Q: The target is a HAD family hydrolase from Actinomyces.

Target sequence: MSPLRLPPPTRAVLVDIDGVLVDHRRASDRASYLWASGLEGWELGPRETAELWEAIDRRHFARYQAGELDFSGQLRERVREFVPGGSALSDAEADAHMAAYRAIYRRLWRAYDDVASFLARLEALRAAREQAAAAGGPAAPLAVAYLTNGDAPSQEEKLAAVGARVAGWEMLASAQMGATKPDPAIFSTACARLGVAPAEALMIGDDVGADVDGALAVGMPVVHLRRGDQGPSRAVPTVTSLDEIEF

Starting minibinder: MTLEEIEDILLNGSPEELLKMFKKFIKAKNSDVDEIYEYFKEIFPPGVSPERTQIIFKLLKLVKK

Computed backbone of the complex, before any changes:
């Protein structure tokens, strides 16, 4: 695979968190089993538990993206569907279950092996462009931000826990921005905050719908990170590791 | 079970307490004990010694049917 280089007009890089920097799926798969195995009557093994939790997660997160549930509501509906006999759980009971799951989930956060090098190389480019611009050079400054469907305090905690929080990079989280990927509004707002046109930004993400299709819909260049080389693809620059991206 | 309860049993639990907890987590006929052990290792609290780690692994294998 030939290295992928930034397009020449790039003035901003937007980086997803889950699936790009933090191995959310590994953490959630394991946490779901460790938590669920303590539930009365739980009989599924690790793989089946993780598959069920992921499917339920995806279904209710889609309802949040559609505006049918708020962020807390989609967490509660996951619990109500997952826990045996859980349809009758109160909000407080669902919240207690989610807290028990999340306590384990937090302990299992890891960055992918290629993340530390990627962050260092991207920050070195950002710093070099900042210095060159300050000295009157031809290169435009580069803005870097996290762009995530999530809650900013939670994502800040996650990044700090795995050593993936780069000082000075902006946090652009859907819960605080009032729109989710792939809604054009989140991309437009991100670009406005960074002072760039969509065509001047590069999205780096793993989710075909939220990241790739979302970025394409606003004319934003995108690199699709297909970890595991699985799932649907698009006619866009595609990598299987962050090591394949050169700055 | 809460994470705190799990951690306390991993760090301080008797062999009987460890076995009781592991029976809750190894219910499926096809459970991979090595995989489940790796899950527990990742949530070990500070202070679980190498010797206690070996005891935990052996007890986990005893639960498998």
């Amino acid at each position: 695979m030939s290295p992928l280089r930034l397009p020449p007009p790039t003035r901003a890089v937007l980086v997803d968190i889950d699936g790009v920097l933090v191995d959310h799926r590994r953490a959630s798969d394991r946490a779901s089993y460790l938590w669920a195995s303590g539930l009365e009557g739980w009989e599924l093994g690790p793989r089946e538990t993780a598959e069920l939790w992921e499917a339920i997660d995806r279904r209710h997160f889609a309802r949040y993206q559609a505006g049918e549930l708020d962020f807390s509501g989609q967490l509660r509906e996951r619990v109500r569907e997952f826990v045996p006999g859980g349809s009758a759980l109160s909000d407080a009971e669902a919240d207690a279950h989610m807290a028990a799951y999340r306590a384990i989930y937090r302990r299992l956060w890891r960055a992918y092996d290629d993340v530390a090098s990627f962050l260092a190389r991207l920050e070195a480019l950002r710093a070099a462009r900042e210095q060159a611009a300050a000295a009157g050079g031809p290169a435009a400054p580069l803005a870097v931000a996290y762009l995530t469907n999530g809650d900013a305090p939670s994502q800040e905690e996650k990044l700090a826990a795995v050593g993936a929080r780069v000082a000075g990079w902006e946090m652009l989280a859907s819960a605080q921005m009032g729109a989710t990927k792939p809604d054009p509004a989140i991309f437009s707002t991100a670009c406005a905050r960074l002072g760039v046109a969509p065509a001047e930004a590069l999205m780096i993400g793993d989710d075909v719908g939220a990241d790739v299709d979302g970025a394409l819909a606003v004319g934003m260049p995108v690199v699709h990170l297909r970890r595991g080389d699985q799932g649907p693809s698009r006619a866009v620059p595609t990598v299987t590791s962050l090591d394949e991206i050169e700055f | 079970m809460t994470l705190e309860e799990i951690e306390d049993i991993l760090l301080n639990g008797s062999p009987e307490e460890l076995l009781k907890m592991f029976k809750k987590f190894i219910k499926a006929k096809n459970s991979d004990v090595d995989e489940i052990y790796e899950y527990f290792k990742e949530i070990f609290p500070p202070g679980v010694s190498p010797e206690r780690t070996q005891i935990i692994f052996k007890l986990l294998k005893l639960v498998k049917k």

A: All structures and binding changes here are computational predictions, not measurements.

Q: Would Y39D in the binder disrupt binding to the target?

A: Yes, binding is predicted to be severely disrupted. Y39, on the binder's third helix, lies against target R30, Y33, L34 and P46. A short, charged aspartate probably cannot cover that largely nonpolar patch, though the variant has no reliable pose to inspect. The starting design remains the current lead.

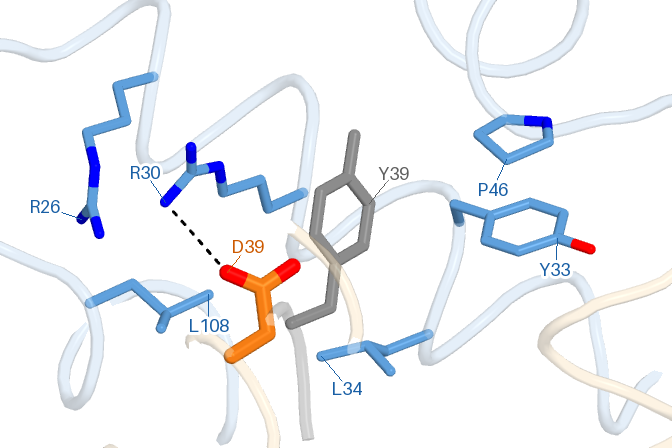
Y39D near target R30, Y33, L34 and P46, with the old side chain gray, the new one orange and target residues blue. Only one of the repeated predictions is pictured each time, with dashes for its possible hydrogen bonds; some don't hold up in repeat predictions, and the text doesn't count them.

Q: Should I worry that E7D might wreck binding?

A: No, it seems to leave predicted binding alone. On the first helix, the shorter acid keeps the salt bridge to target R107. Binder I43 gains packing against that arginine, while L3, K27 and F44 lose contacts. The substitution is not kept.

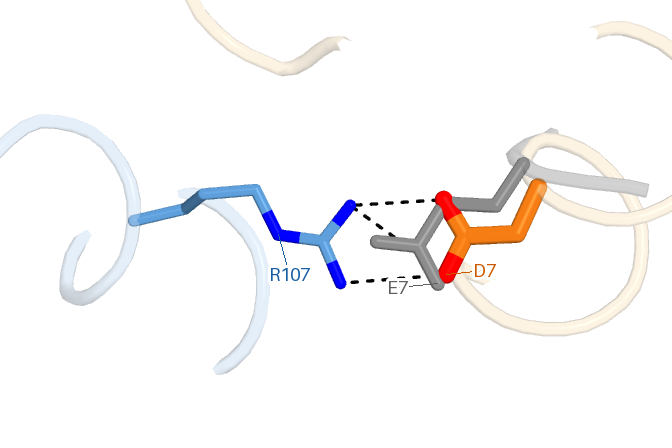
E7D beside target R107.

Q: What would you expect F25Y/K27R/Y39W to do to binding strength?

A: I would expect it to weaken binding, so the lead stands. Binder F25, on the second helix, contacts target Y33 and S37, and loop residue K27 hydrogen-bonds to the backbone of target S37 and W42. Larger side chains there and at 39 may fit poorly, but the variant cannot be placed confidently, and no single substitution can be blamed.

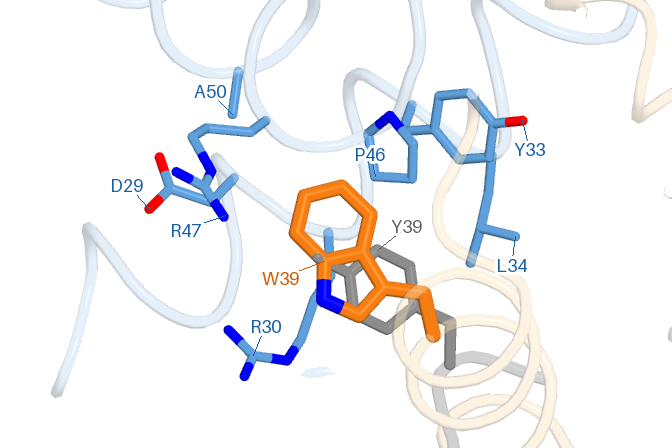
Y39W among target R30, Y33, L34 and P46.

Q: Should the A28N variant bind worse than the current lead?

A: No, it is predicted to bind better, and becomes the lead. The loop alanine only grazes target E43 and G45, and asparagine finds no steady partner. Binder F25 gains packing on target Y33 while binder I43 loses target L34, which does not clearly explain the improvement.

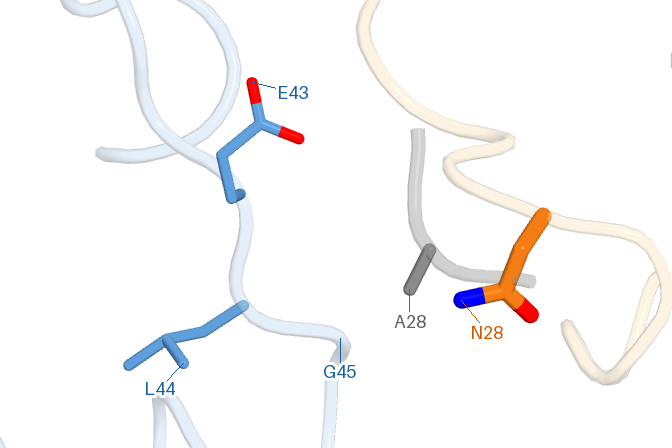
A28N near target E43, L44 and G45.

Q: If we make E5Q/E7Q/E35Q, do we lose affinity?

A: No, predicted affinity rises, and all three carry forward. On the first helix, position 5 stays off the target and position 7 gives up its salt bridge to target R107. On the third, Q35 settles against target P46, which glutamate only brushes. Binder I43 regains target L34 but loses its backbone hydrogen bond to R107. A neutral amide may suit the proline surface better than a charge, but its contribution is not isolated.

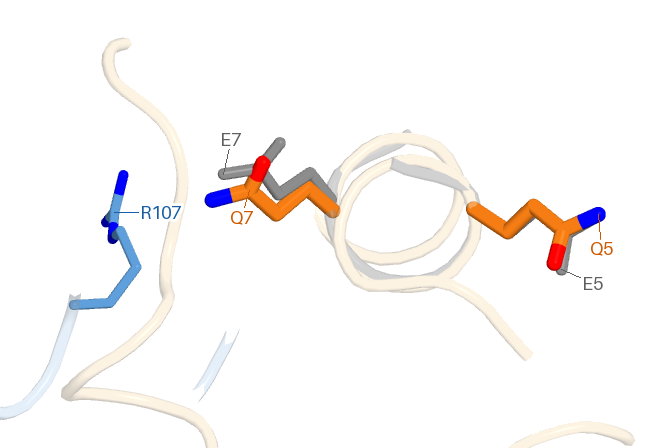
E7Q and E5Q, with target R107.

Q: How would F25L/Q35Y/I43M change the interaction?

A: It would greatly weaken the modelled interaction, so the lead is unchanged. Binder L25 keeps target Y33 but lacks the phenylalanine's contacts with L34 and S37. On the third helix, M43 trades target L34 for R30, and Y35 reaches target R47 as well as P46. The binder shifts, and its L3 leaves target A103 and I104. Uncovering target L34 is one plausible cost among these simultaneous changes.

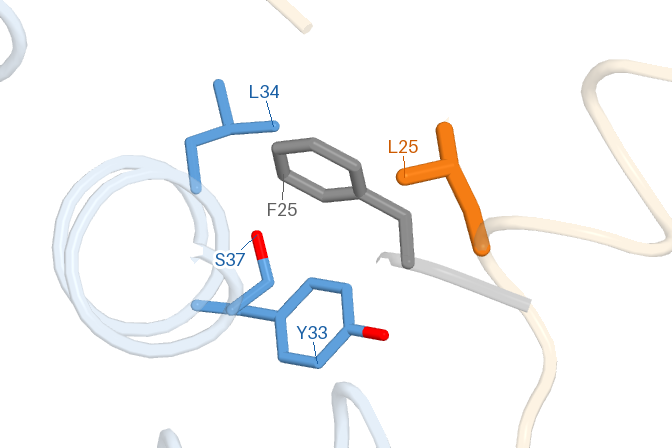
F25L beside target Y33, L34 and S37.

Q: Would M1R/Y39W/F40Y disrupt binding?

A: Yes, predicted binding falls sharply, and the variant is dropped. In the lead, terminal M1 skims target G38, while Y39 and its helical neighbor F40 both rest on target L34. Larger rings might crowd that patch, but there is no dependable pose to show it, and the three effects cannot be separated.

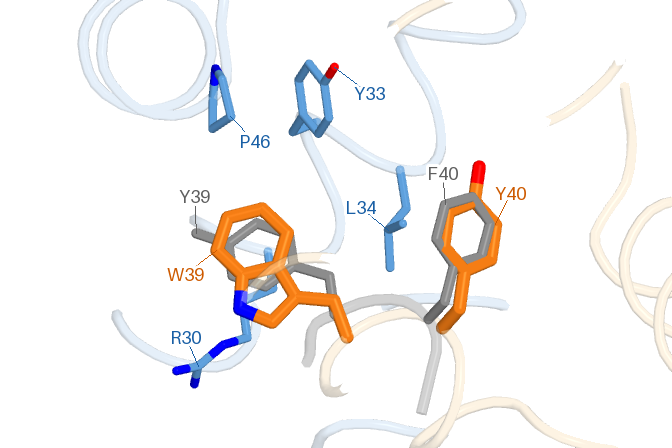
Y39W and F40Y, with target R30, Y33, L34 and P46.

Q: Is Y39D a worry for binding in the current lead?

A: Yes, binding is predicted to be far worse, so tyrosine stays. D39 forms a salt bridge with target R30 and still touches L34, but loses Y33. Binder K27 and Q35 also lose their packing on target W42 and P46, respectively. The new charge pair apparently cannot repay the lost packing.

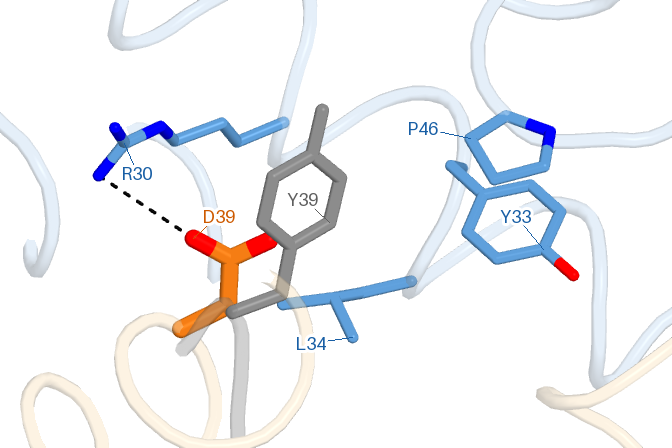
Y39D beside target R30, Y33, L34 and P46.

Q: What, if anything, should I26T do to binding strength?

A: It is expected to weaken it, and is set aside. Either side chain at this loop position hardly meets target Y33. However, binder K27 loses its hydrogen bond and packing with target W42, and binder F25 its packing on Y33, although binder N28 gains target E43 and L44. Isoleucine may help shape the loop for its neighbors.

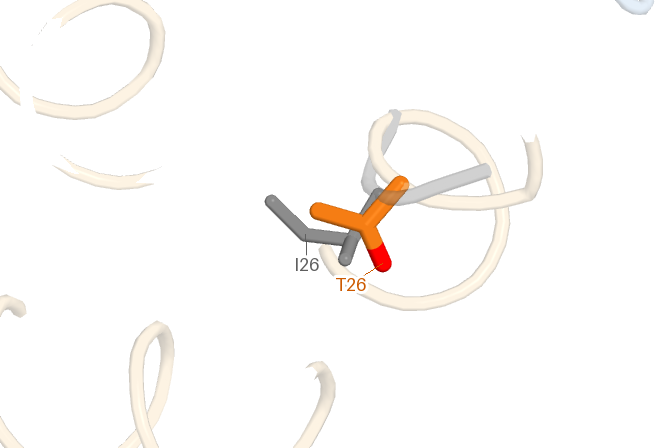
I26T, with no target residue close enough to draw.

Q: In deciding what to keep, should we expect F22L/N30D/F44A to bind worse than the current lead?

A: No, it is predicted to bind better, and all three are kept. Position 22 on the second helix and loop position 30 have no stable target contact before or after. Loop position 44 hydrogen-bonds to target R107 through its backbone, which alanine can also do. Binder K27 picks up target Y33 and binder F40 loosens from target L34, leaving the gain without an obvious cause.

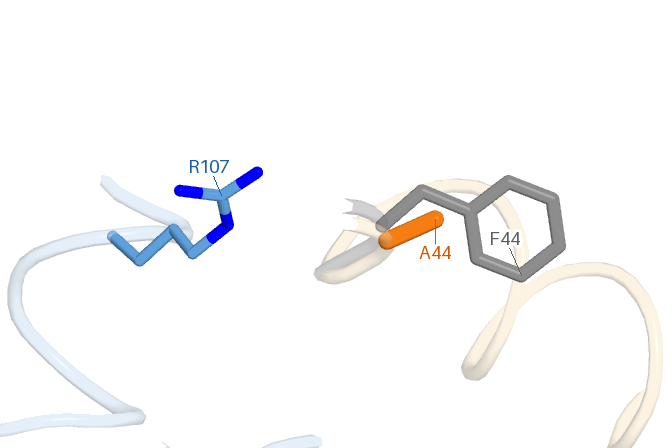
F44A beside target R107.

Q: Do we lose affinity with M1Y?

A: Yes, computed affinity falls, so methionine stays. Both residues only skim target G38. Binder Y39 gains target P46 and binder K27 loses target L44, but these changes do little to explain the decline.

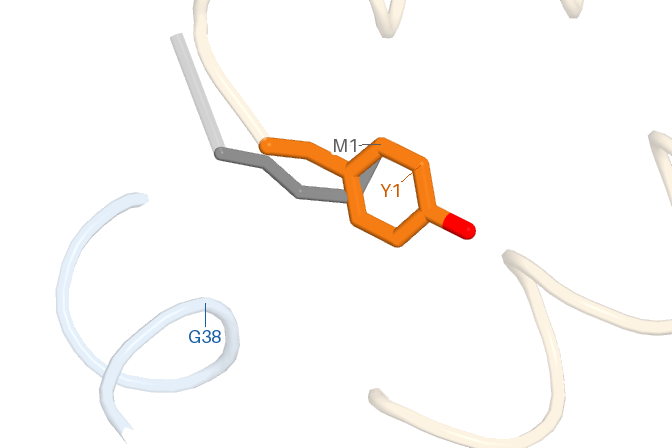
M1Y near target G38.

Q: How would Y39D change the interaction in this background?

A: It is predicted to weaken it, and the lead holds. Aspartate again pairs with target R30 and loses Y33. Binder Q35 swaps target P46 for a hydrogen bond to R30, and binder K27 trades target E43 and L44 for S37. Added polar contacts again seem a poor replacement for the ring.

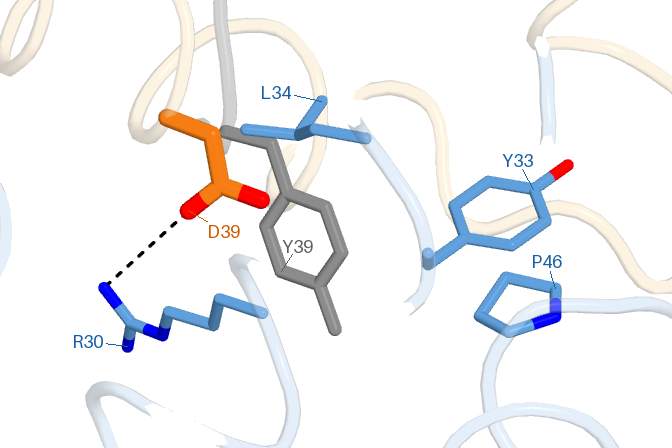
Y39D among target R30, Y33, L34 and P46.

Q: Would Y39F disrupt binding?

A: No, predicted binding looks about the same, and the lead keeps tyrosine. Phenylalanine covers target R30, Y33 and L34 and adds P46, suggesting that the ring matters more than the hydroxyl. Among the changes elsewhere, binder E4 gains a salt bridge to target R107, and binder F25 loses its backbone hydrogen bond to target Y33.

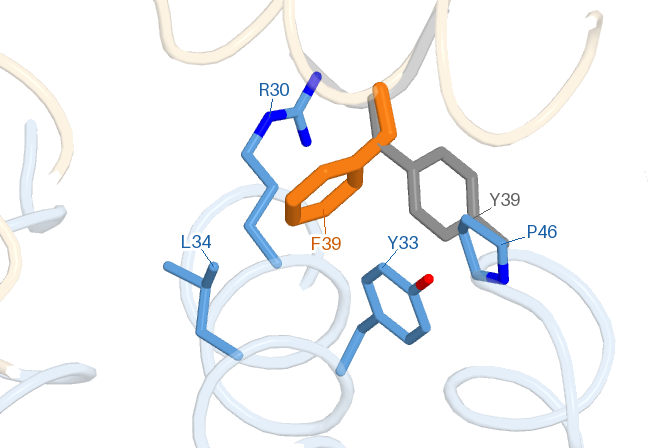
Y39F with target R30, Y33, L34 and P46, the old binder laid onto the new pose.

Q: Should I be concerned about binding with N28A/Y37N/Q54E?

A: Yes, binding is predicted to worsen, so none is kept. Loop position 28, third-helix position 37 and fourth-helix position 54 lack lasting target contacts either way. Binder K27 loses target Y33, while binder D32 gains target P46. Undoing A28N may contribute, though this variant does not isolate it.

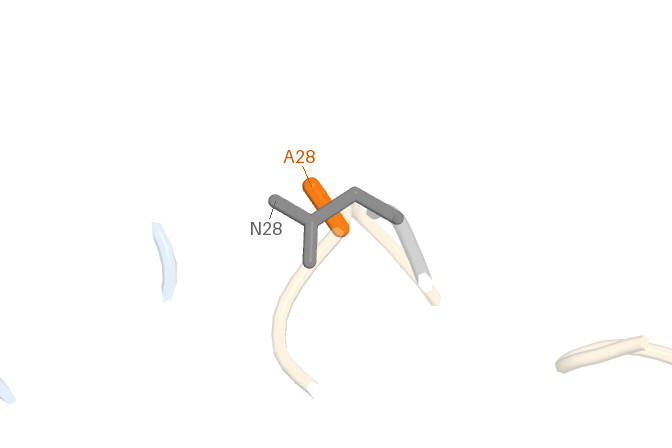
N28A, with no target residue near enough to show.

Q: What would you expect F40L to do to binding strength?

A: It is predicted to strengthen it, and is kept. On the third helix, leucine and phenylalanine alike only brush target L34, so the contacts do not explain the gain.

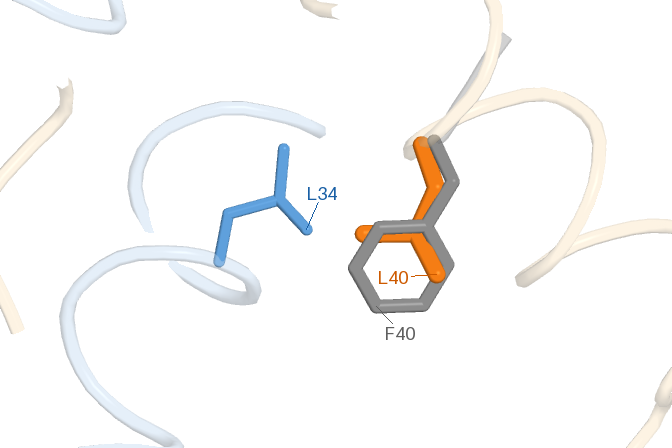
F40L beside target L34.

Q: Which design comes out best overall?

A: The one carrying E5Q/E7Q/F22L/A28N/N30D/E35Q/F40L/F44A. It is predicted to bind far better than the start, with a confidently modelled interface.

Final sequence: MTLEQIQDILLNGSPEELLKMLKKFIKNKDSDVDQIYEYLKEIAPPGVSPERTQIIFKLLKLVKK

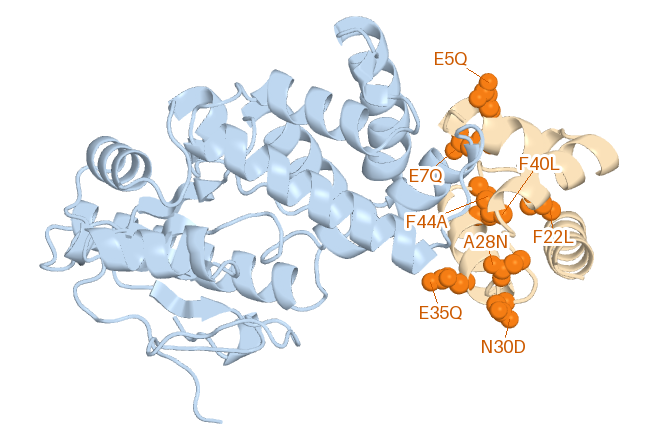
The final complex, with the target pale blue, the binder pale orange and side chains that differ from the start as orange spheres.

Q: What does this target want from a binder?

A: The predictions favor tyrosine or phenylalanine at binder position 39, covering target R30, Y33 and L34, with hydrophobic F25, I36 and I43 around it. In the best design, binder E42 forms salt bridges with target R26, R30 and R110, binder K27 lies along target W42 to L44, and binder L3 rests on target A103 and I104, though none of those three is varied alone. Neutral Q35 fits against target P46, while position 44 bonds through its backbone and can be small.

The predictions also favor asparagine at 28 and leucine at 40, for reasons the contacts leave open. They disfavor aspartate at 39, even when it makes a salt bridge, along with threonine at 26 and tyrosine at 1. Tryptophan at 39 is suspect too, although it appears only alongside other substitutions.